# Substitutions in a minibinder directed at FtsQ

An arginine on a helix of FtsQ, a cell division protein from Salmonella enterica, distinguished this site: it met both a leucine and a glutamate of a 94-residue helical minibinder. All structures and binding effects described here were predicted by computation, and none was measured.

Target sequence: MLYGPEGSASEVLQGYREMGQVLAKDKFTLKEAAMTARRSWQLTLNNGIKLNLGRGDTMKRLARFVELYPVLQQQAANRWQTD

Starting binder: SRRQMRRIIKILQMVIELMALQSVDHARKSKQDGINFAKAQGLSKKTVKKVRKILDELVNFKAANEGKDAEAELAALVKKLKKKLAKVIKKAFS

This is the structural model for those sequences.
Amino acid sequence: MLYGPEGSASEVLQGYREMGQVLAKDKFTLKEAAMTARRSWQLTLNNGIKLNLGRGDTMKRLARFVELYPVLQQQAANRWQTD
Amino acid sequence: SRRQMRRIIKILQMVIELMALQSVDHARKSKQDGINFAKAQGLSKKTVKKVRKILDELVNFKAANEGKDAEAELAALVKKLKKKLAKVIKKAFS
């Protein structure tokens, strides 16, 4: 699902495609993308994670998330396994 | 050891960065993961309490500012909390 202010369909689709390409390379799946009137972005991934990318450096923040999340998920999984 | 100390700082600072990018509800979950990580590393109860306080400050800020334009304030808080976290862990290993 794509969401944006009236008249912004091309801009929202462009952002969705760019963010989708970044996410796909690292095996994340984009469920929803929303852009506000002030051009602030929020993404929802298929696993239910919601990301607030803001309006500045959105692609940099997305790339950072892609870098961070797998490392932290592996740390959490290792701690939940006993011995 | 200095290697273990640096790894703990790195992971907990990454938890702060991830929390900043998430919705409040997911940030609360990541906070608990960070606290559980700190406990698993054998940090004292006093040190774990200080880590929890740092992560709680970020959750409280995000909750209070949900839906508001607070990007600059959030970035400043993240920078501050990452530094404070490093000091807490370094003191625990001193």

That arginine, R61, lay between a hydrophobic helical face of the target (F65, L68, Y69, V71, L72) and a strand carrying K50 and N52. The binder's first helix covered the face, and the following loop ran along the strand. Each candidate was made from the current lead, initially the starting binder, and compared with it.

## 1. Positions 11 and 33

The first candidate combined I to K at position 11, in the first helix, with D to L at position 33, in the second. I11 had rested against target Q75, while D33 had grazed A76 and R79. This binder was predicted to engage the target far less tightly than the current lead.

L33 reached A76, but K11 only brushed V71. Binder R7, M14 and H26 lost their contacts with Q75, L72 and G48, respectively. A charge beside the hydrophobic face may have unsettled the helix, although neither substitution was tested alone.

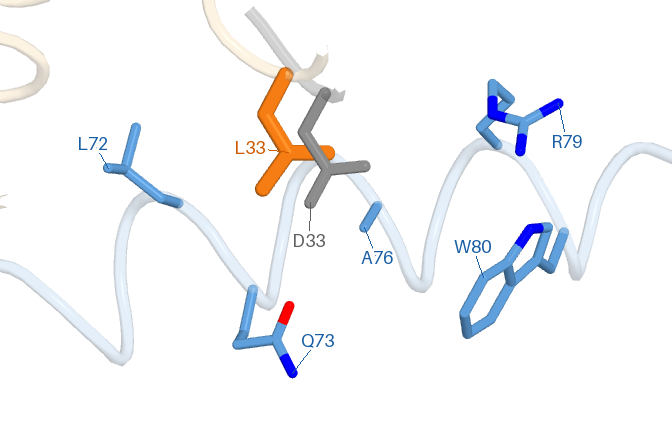
D to L at position 33 near target A76 and R79, with the old side chain gray, the new one orange and target residues blue. The close-ups each come from a single predicted structure, whose polar contacts are dashed; the discussion ignores those that don't recur across predictions.

## 2. Position 26

H to S at position 26 replaced a second-helix residue that had touched target I49 and hydrogen-bonded to the G48 backbone. With serine in place, predicted engagement was better, and this candidate became the current lead.

S26 bonded to the K50 backbone instead, while binder L21 gained contact with R64 and L18 left Y69. A smaller side chain probably fitted more easily beside the strand.

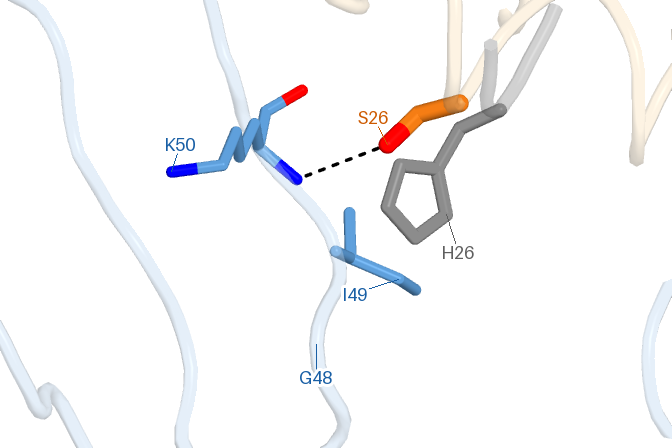
H to S at position 26, beside target G48, I49 and K50.

## 3. Positions 11 and 71

I to V at position 11, opposite target Q75, accompanied E to D at position 71, in the fourth helix. E71 had formed a salt bridge with R61 and a hydrogen bond to the R55 backbone. The variant's affinity was estimated to be lower than the current lead's.

V11 still touched Q75, and D71 kept the salt bridge but lost the hydrogen bond. Both side chains were shorter, so reduced reach at either could have been responsible.

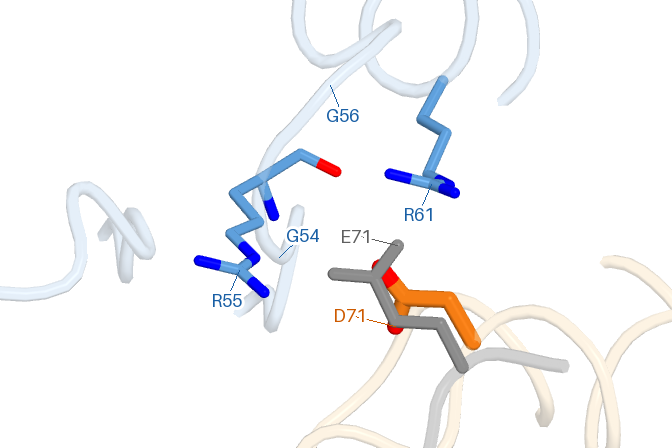
E to D at position 71, near target R55 and R61.

## 4. Positions 22 and 71

Q to Y at position 22 was paired with E to W at position 71. Loop residue Q22 had skimmed the target strand from I49 to N52, and E71 had held R55 and R61. The binder bearing both was predicted to engage about as tightly as the current lead, which was retained.

Y22 settled against I49, L51 and F65, and W71 against N52, L53, G54 and R61. The first helix gained contacts with L68 and L72, but binder D69 lost its salt bridge to R55. Added packing may have offset the lost polar interactions.

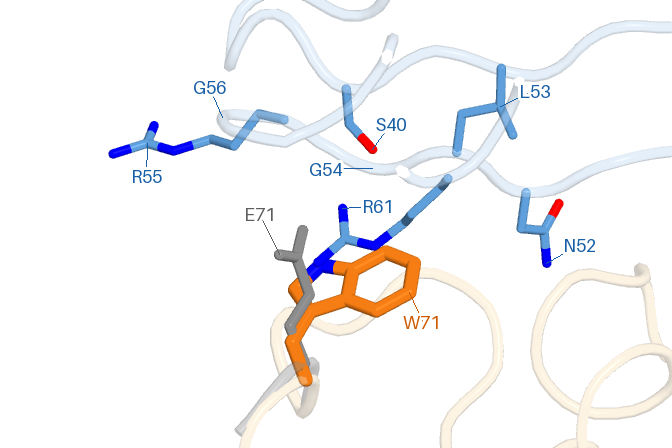
E to W at position 71, with target N52, L53, G54 and R61.

## 5. Positions 17 and 21

E to S at position 17 and L to Q at position 21 altered the first helix. E17 had formed a salt bridge with target R64, while L21 had nestled against R61, R64 and F65 and shared a backbone hydrogen bond with N52. With both in place, predicted engagement was far worse.

No reliable binding arrangement emerged, so new contacts could not be assigned. Loss of the charge pair, the hydrophobic side chain or both may have been the cause.

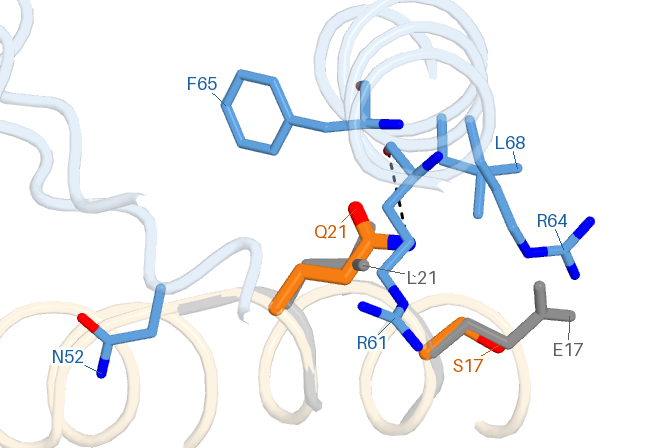
L to Q at position 21 and E to S at position 17, with target R61, R64 and F65.

## 6. Position 21

L to E at position 21 alone replaced the leucine lying among target R61, R64 and F65. The variant's affinity was estimated to be far below the current lead's.

Again the binder could not be placed with confidence. Leucine can cover a phenylalanine ring and the hydrocarbon stems of arginines, whereas a carboxylate is costly to bury, which plausibly explained the loss.

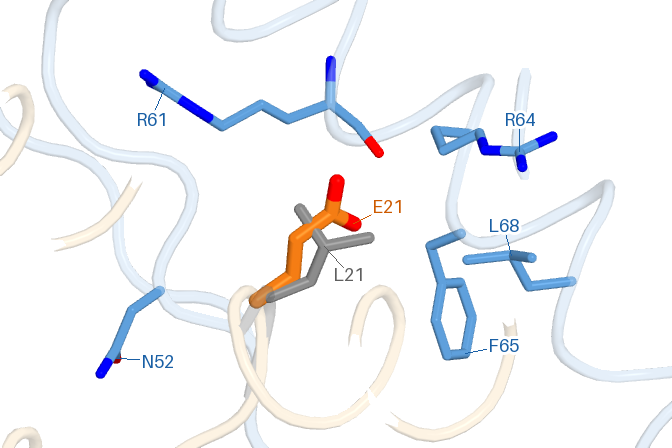
L to E at position 21 near target R61, R64 and F65, with the variant laid onto the earlier design's pose.

## 7. Positions 21 and 41

L to E at position 21, again replacing the leucine against target R61, R64 and F65, was joined by Q to N at position 41. Q41, in the second helix, had grazed W80 and T82. This binder was predicted to engage far less tightly than the current lead.

It adopted a different pose, in which E21 formed salt bridges with R61 and R64 but missed F65 and the N52 backbone. N41 made no lasting contact. Charge pairing apparently could not replace the leucine's fit.

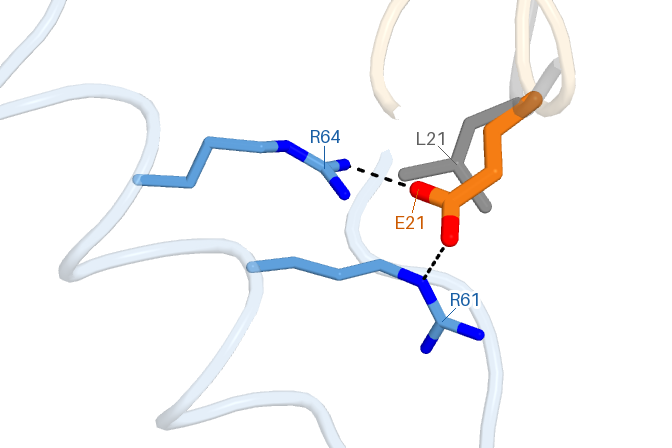
L to E at position 21 near target R61 and R64, with the old binder laid onto the new pose.

## 8. Position 69

D to K at position 69 reversed the charge of a binder loop residue that had paired with target R55. With lysine in place, predicted engagement was worse than for the current lead.

K69 lay against R38, and binder E71 turned from R55 and R61 to a salt bridge with R38. A positive charge probably suited this arginine-rich patch poorly.

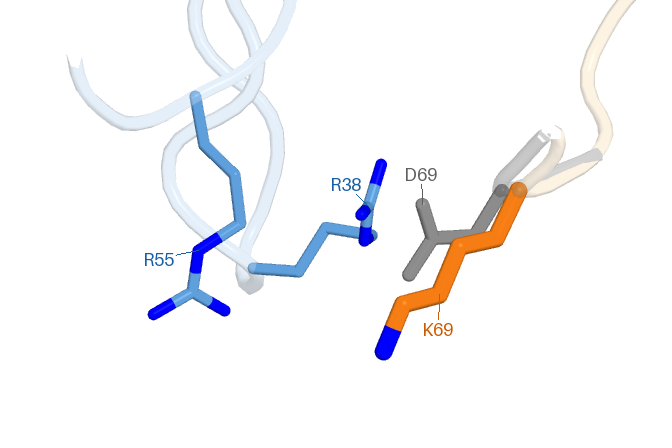
D to K at position 69, with target R38 and R55.

## 9. Positions 15 and 22

V to Y at position 15, in the first helix, came with Q to M at position 22. V15 had touched target L72, and Q22 had only skimmed the strand. The variant's affinity was estimated to be higher, and it became the current lead, carrying both substitutions alongside S26.

Y15 kept the L72 contact, M22 rested against I49, and binder L18 regained Y69. Fuller coverage of hydrophobic surface was a likely reason, though the two contributions were not separated.

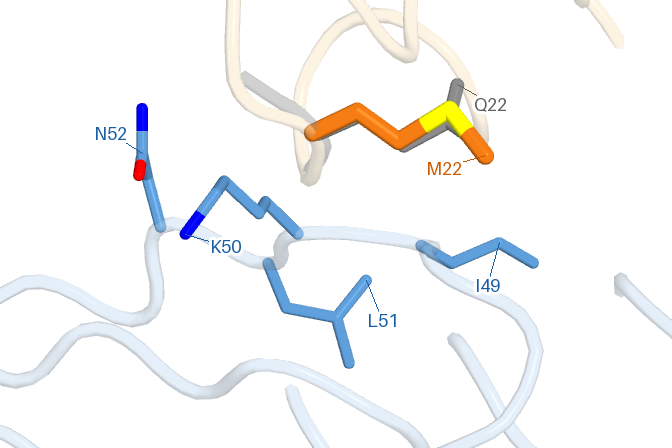
Q to M at position 22, along target I49 to N52.

## 10. Position 23

S to Q at position 23 lengthened a loop residue that had touched target K50 and bonded to it backbone to backbone. This binder was predicted to engage about as tightly as the current lead and was not kept.

Q23 preserved those interactions and added packing and a hydrogen bond with N52. The new bond may have merely replaced one to water.

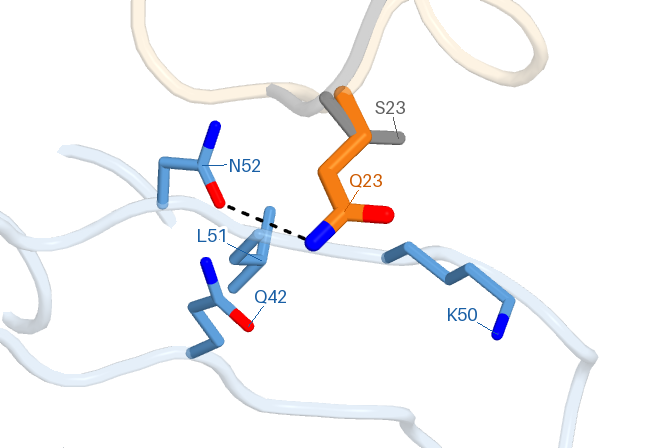
S to Q at position 23, with target K50 and N52.

## 11. Position 21

L to E at position 21 was now made in the binder carrying Y15 and M22, where the leucine still met target R61, R64 and F65. With glutamate in place, predicted engagement was far worse.

E21 kept the N52 backbone bond, touched L53 and formed a salt bridge with R61, but left R64 and F65. Binder M22 reached F65 and L18 reached L68, while R7 lost Q75. Neighbouring residues seemed unable to compensate for the missing leucine.

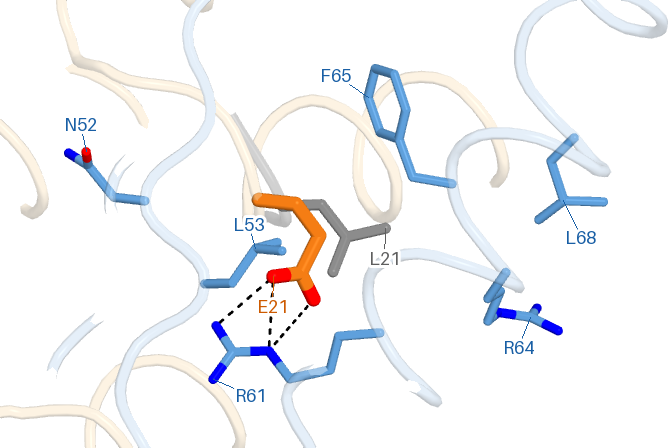
L to E at position 21, with target N52, L53, R61 and F65.

## 12. Position 26

S to G at position 26 removed the hydroxyl that had bonded to the target's K50 backbone. The variant's affinity was estimated to be close to that of the current lead, which stood.

G26 made no persistent contact, binder E71 gained a bond to the G56 backbone, and L18 left Y69. This suggested that serine's earlier advantage owed more to removing histidine's bulk than to its own hydrogen bond.

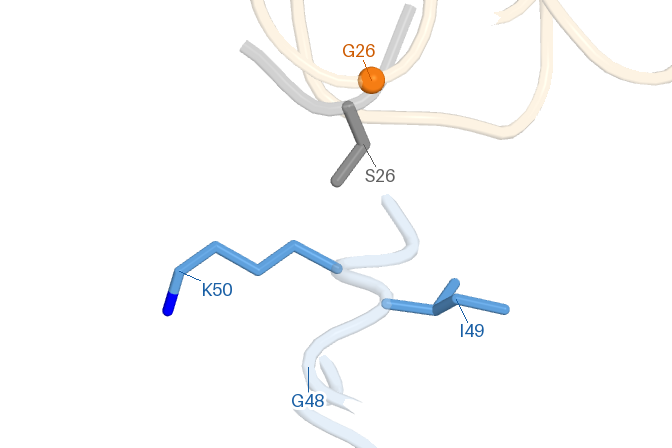
S to G at position 26, beside target G48, I49 and K50.

## 13. Positions 17 and 22

E to M at position 17 and M to Q at position 22 replaced the binder's partners for target R64 and I49, respectively. The binder bearing both was predicted to engage less tightly than the current lead.

M17 touched L68 in place of the salt bridge, Q22 merely grazed the strand, and binder L18 lost Y69. Either the lost charge pair or the thinner hydrophobic cover could have accounted for the decline.

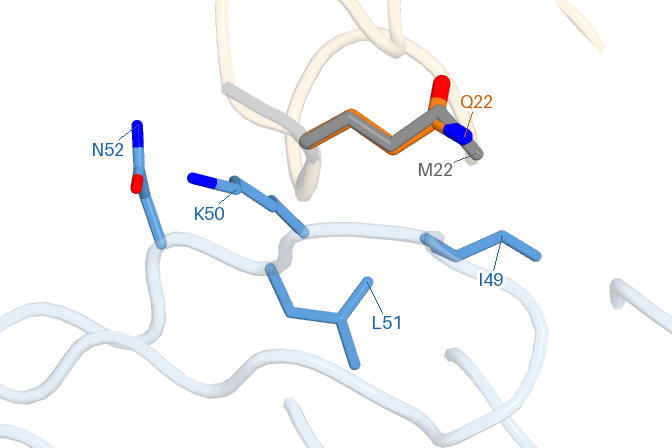
M to Q at position 22, along target I49 to N52.

## 14. Positions 15 and 37

Y to P at position 15 was combined with F to H at position 37, in the second helix. Y15 had lain against target L72, and F37 had brushed Q75. With both in place, predicted engagement was worse than for the current lead.

P15 still touched L72, H37 met L72 and A76, and binder L18 gained L68. However, binder I11 and S23 lost their packing against Q75 and K50. Proline may have distorted the first helix, although histidine's part was unresolved.

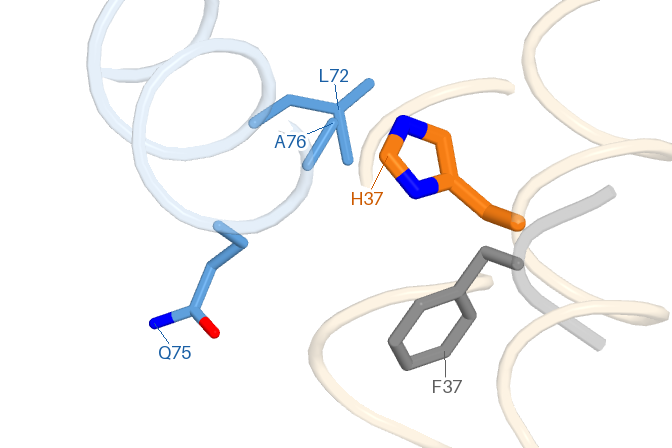
F to H at position 37, with target L72, Q75 and A76.

## 15. Positions 23 and 36

S to N at position 23 accompanied N to H at position 36, in the second helix. S23 had paired with target K50, and N36 had grazed R79. The variant's affinity was estimated to be near that of the current lead, which was retained.

N23 kept the K50 contacts, and H36 leaned against R79, to no evident benefit. The backbone bond at position 23 apparently tolerated different polar side chains.

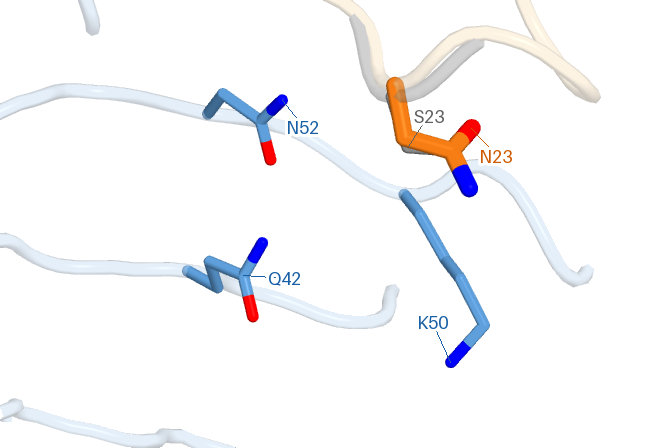
S to N at position 23, with target Q42, K50 and N52.

## 16. Position 71

E to Q at position 71 neutralized the residue that had held target R61 and the R55 backbone. This binder was predicted to engage about as tightly as the current lead and was not adopted.

Q71 lost the salt bridge but kept the hydrogen bond and touched G54. The charge therefore seemed dispensable.

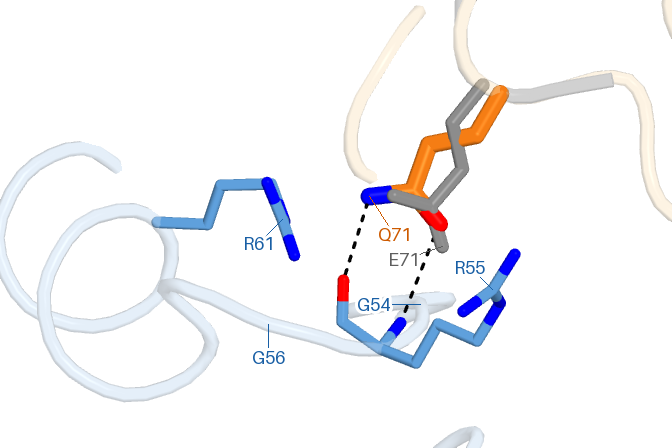
E to Q at position 71, with target G54, R55 and R61.

## 17. Positions 18 and 71

L to Y at position 18, in the first helix, was paired with E to F at position 71. L18 had contacted target F65, Y69 and L72, and E71 had held R55 and R61. With both in place, predicted engagement roughly matched that of the current lead, which stayed.

Y18 added L68 to the leucine's contacts, F71 lay against N52, L53, G54 and R61, and binder D69 gained a hydrogen bond to S40. As with tryptophan, packing at position 71 may have stood in for polar bonds.

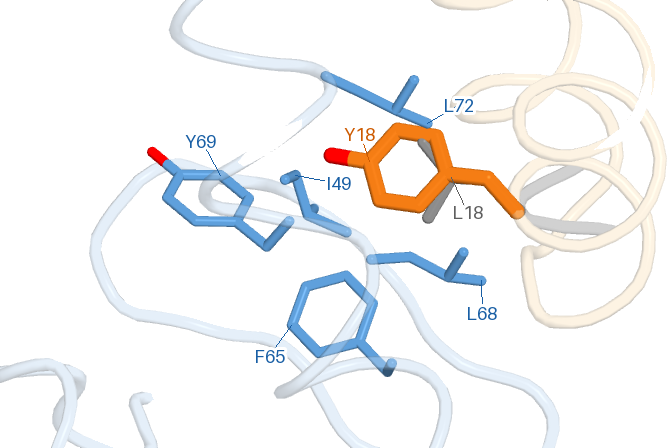
L to Y at position 18, with target F65, L68, Y69 and L72.

## What the predictions favored

The best design was candidate 9, which carried V to Y at position 15, Q to M at position 22 and H to S at position 26. Its interface was modelled with confidence, and it was predicted to bind far better than the starting binder.

Final binder: SRRQMRRIIKILQMYIELMALMSVDSARKSKQDGINFAKAQGLSKKTVKKVRKILDELVNFKAANEGKDAEAELAALVKKLKKKLAKVIKKAFS

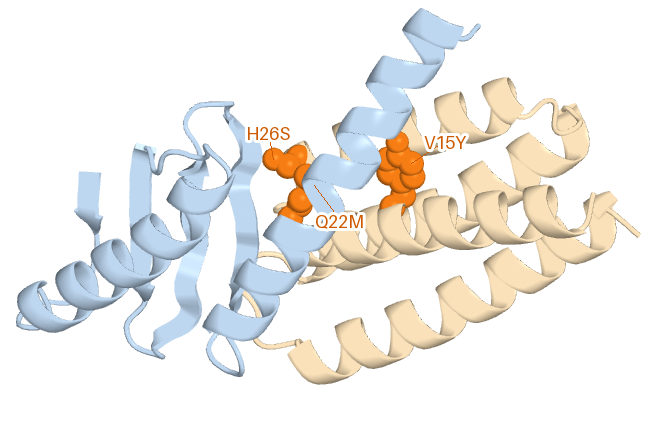
The final complex, with the target pale blue, the binder pale orange and side chains differing from the start as orange spheres.

The predictions favored a hydrophobic first-helix face, with binder I11, M14, Y15 and L18 covering the target from F65 to Q75, and above all L21 among R61, R64 and F65. Along the strand, they favored a small residue at position 26 and, with Y15, methionine at position 22, while position 23 accepted varied polar side chains and kept its backbone pairing. Acidic residues suited position 69 opposite R55 and, less certainly, position 17 opposite R64. Position 71 tolerated glutamine and, in paired substitutions, aromatic rings.

The clearest features to avoid were glutamate at position 21, even when it formed salt bridges, and lysine at position 69. Lysine at position 11, proline at position 15, glutamine at position 21 and aspartate at position 71 were also suspect, but each appeared only alongside another substitution.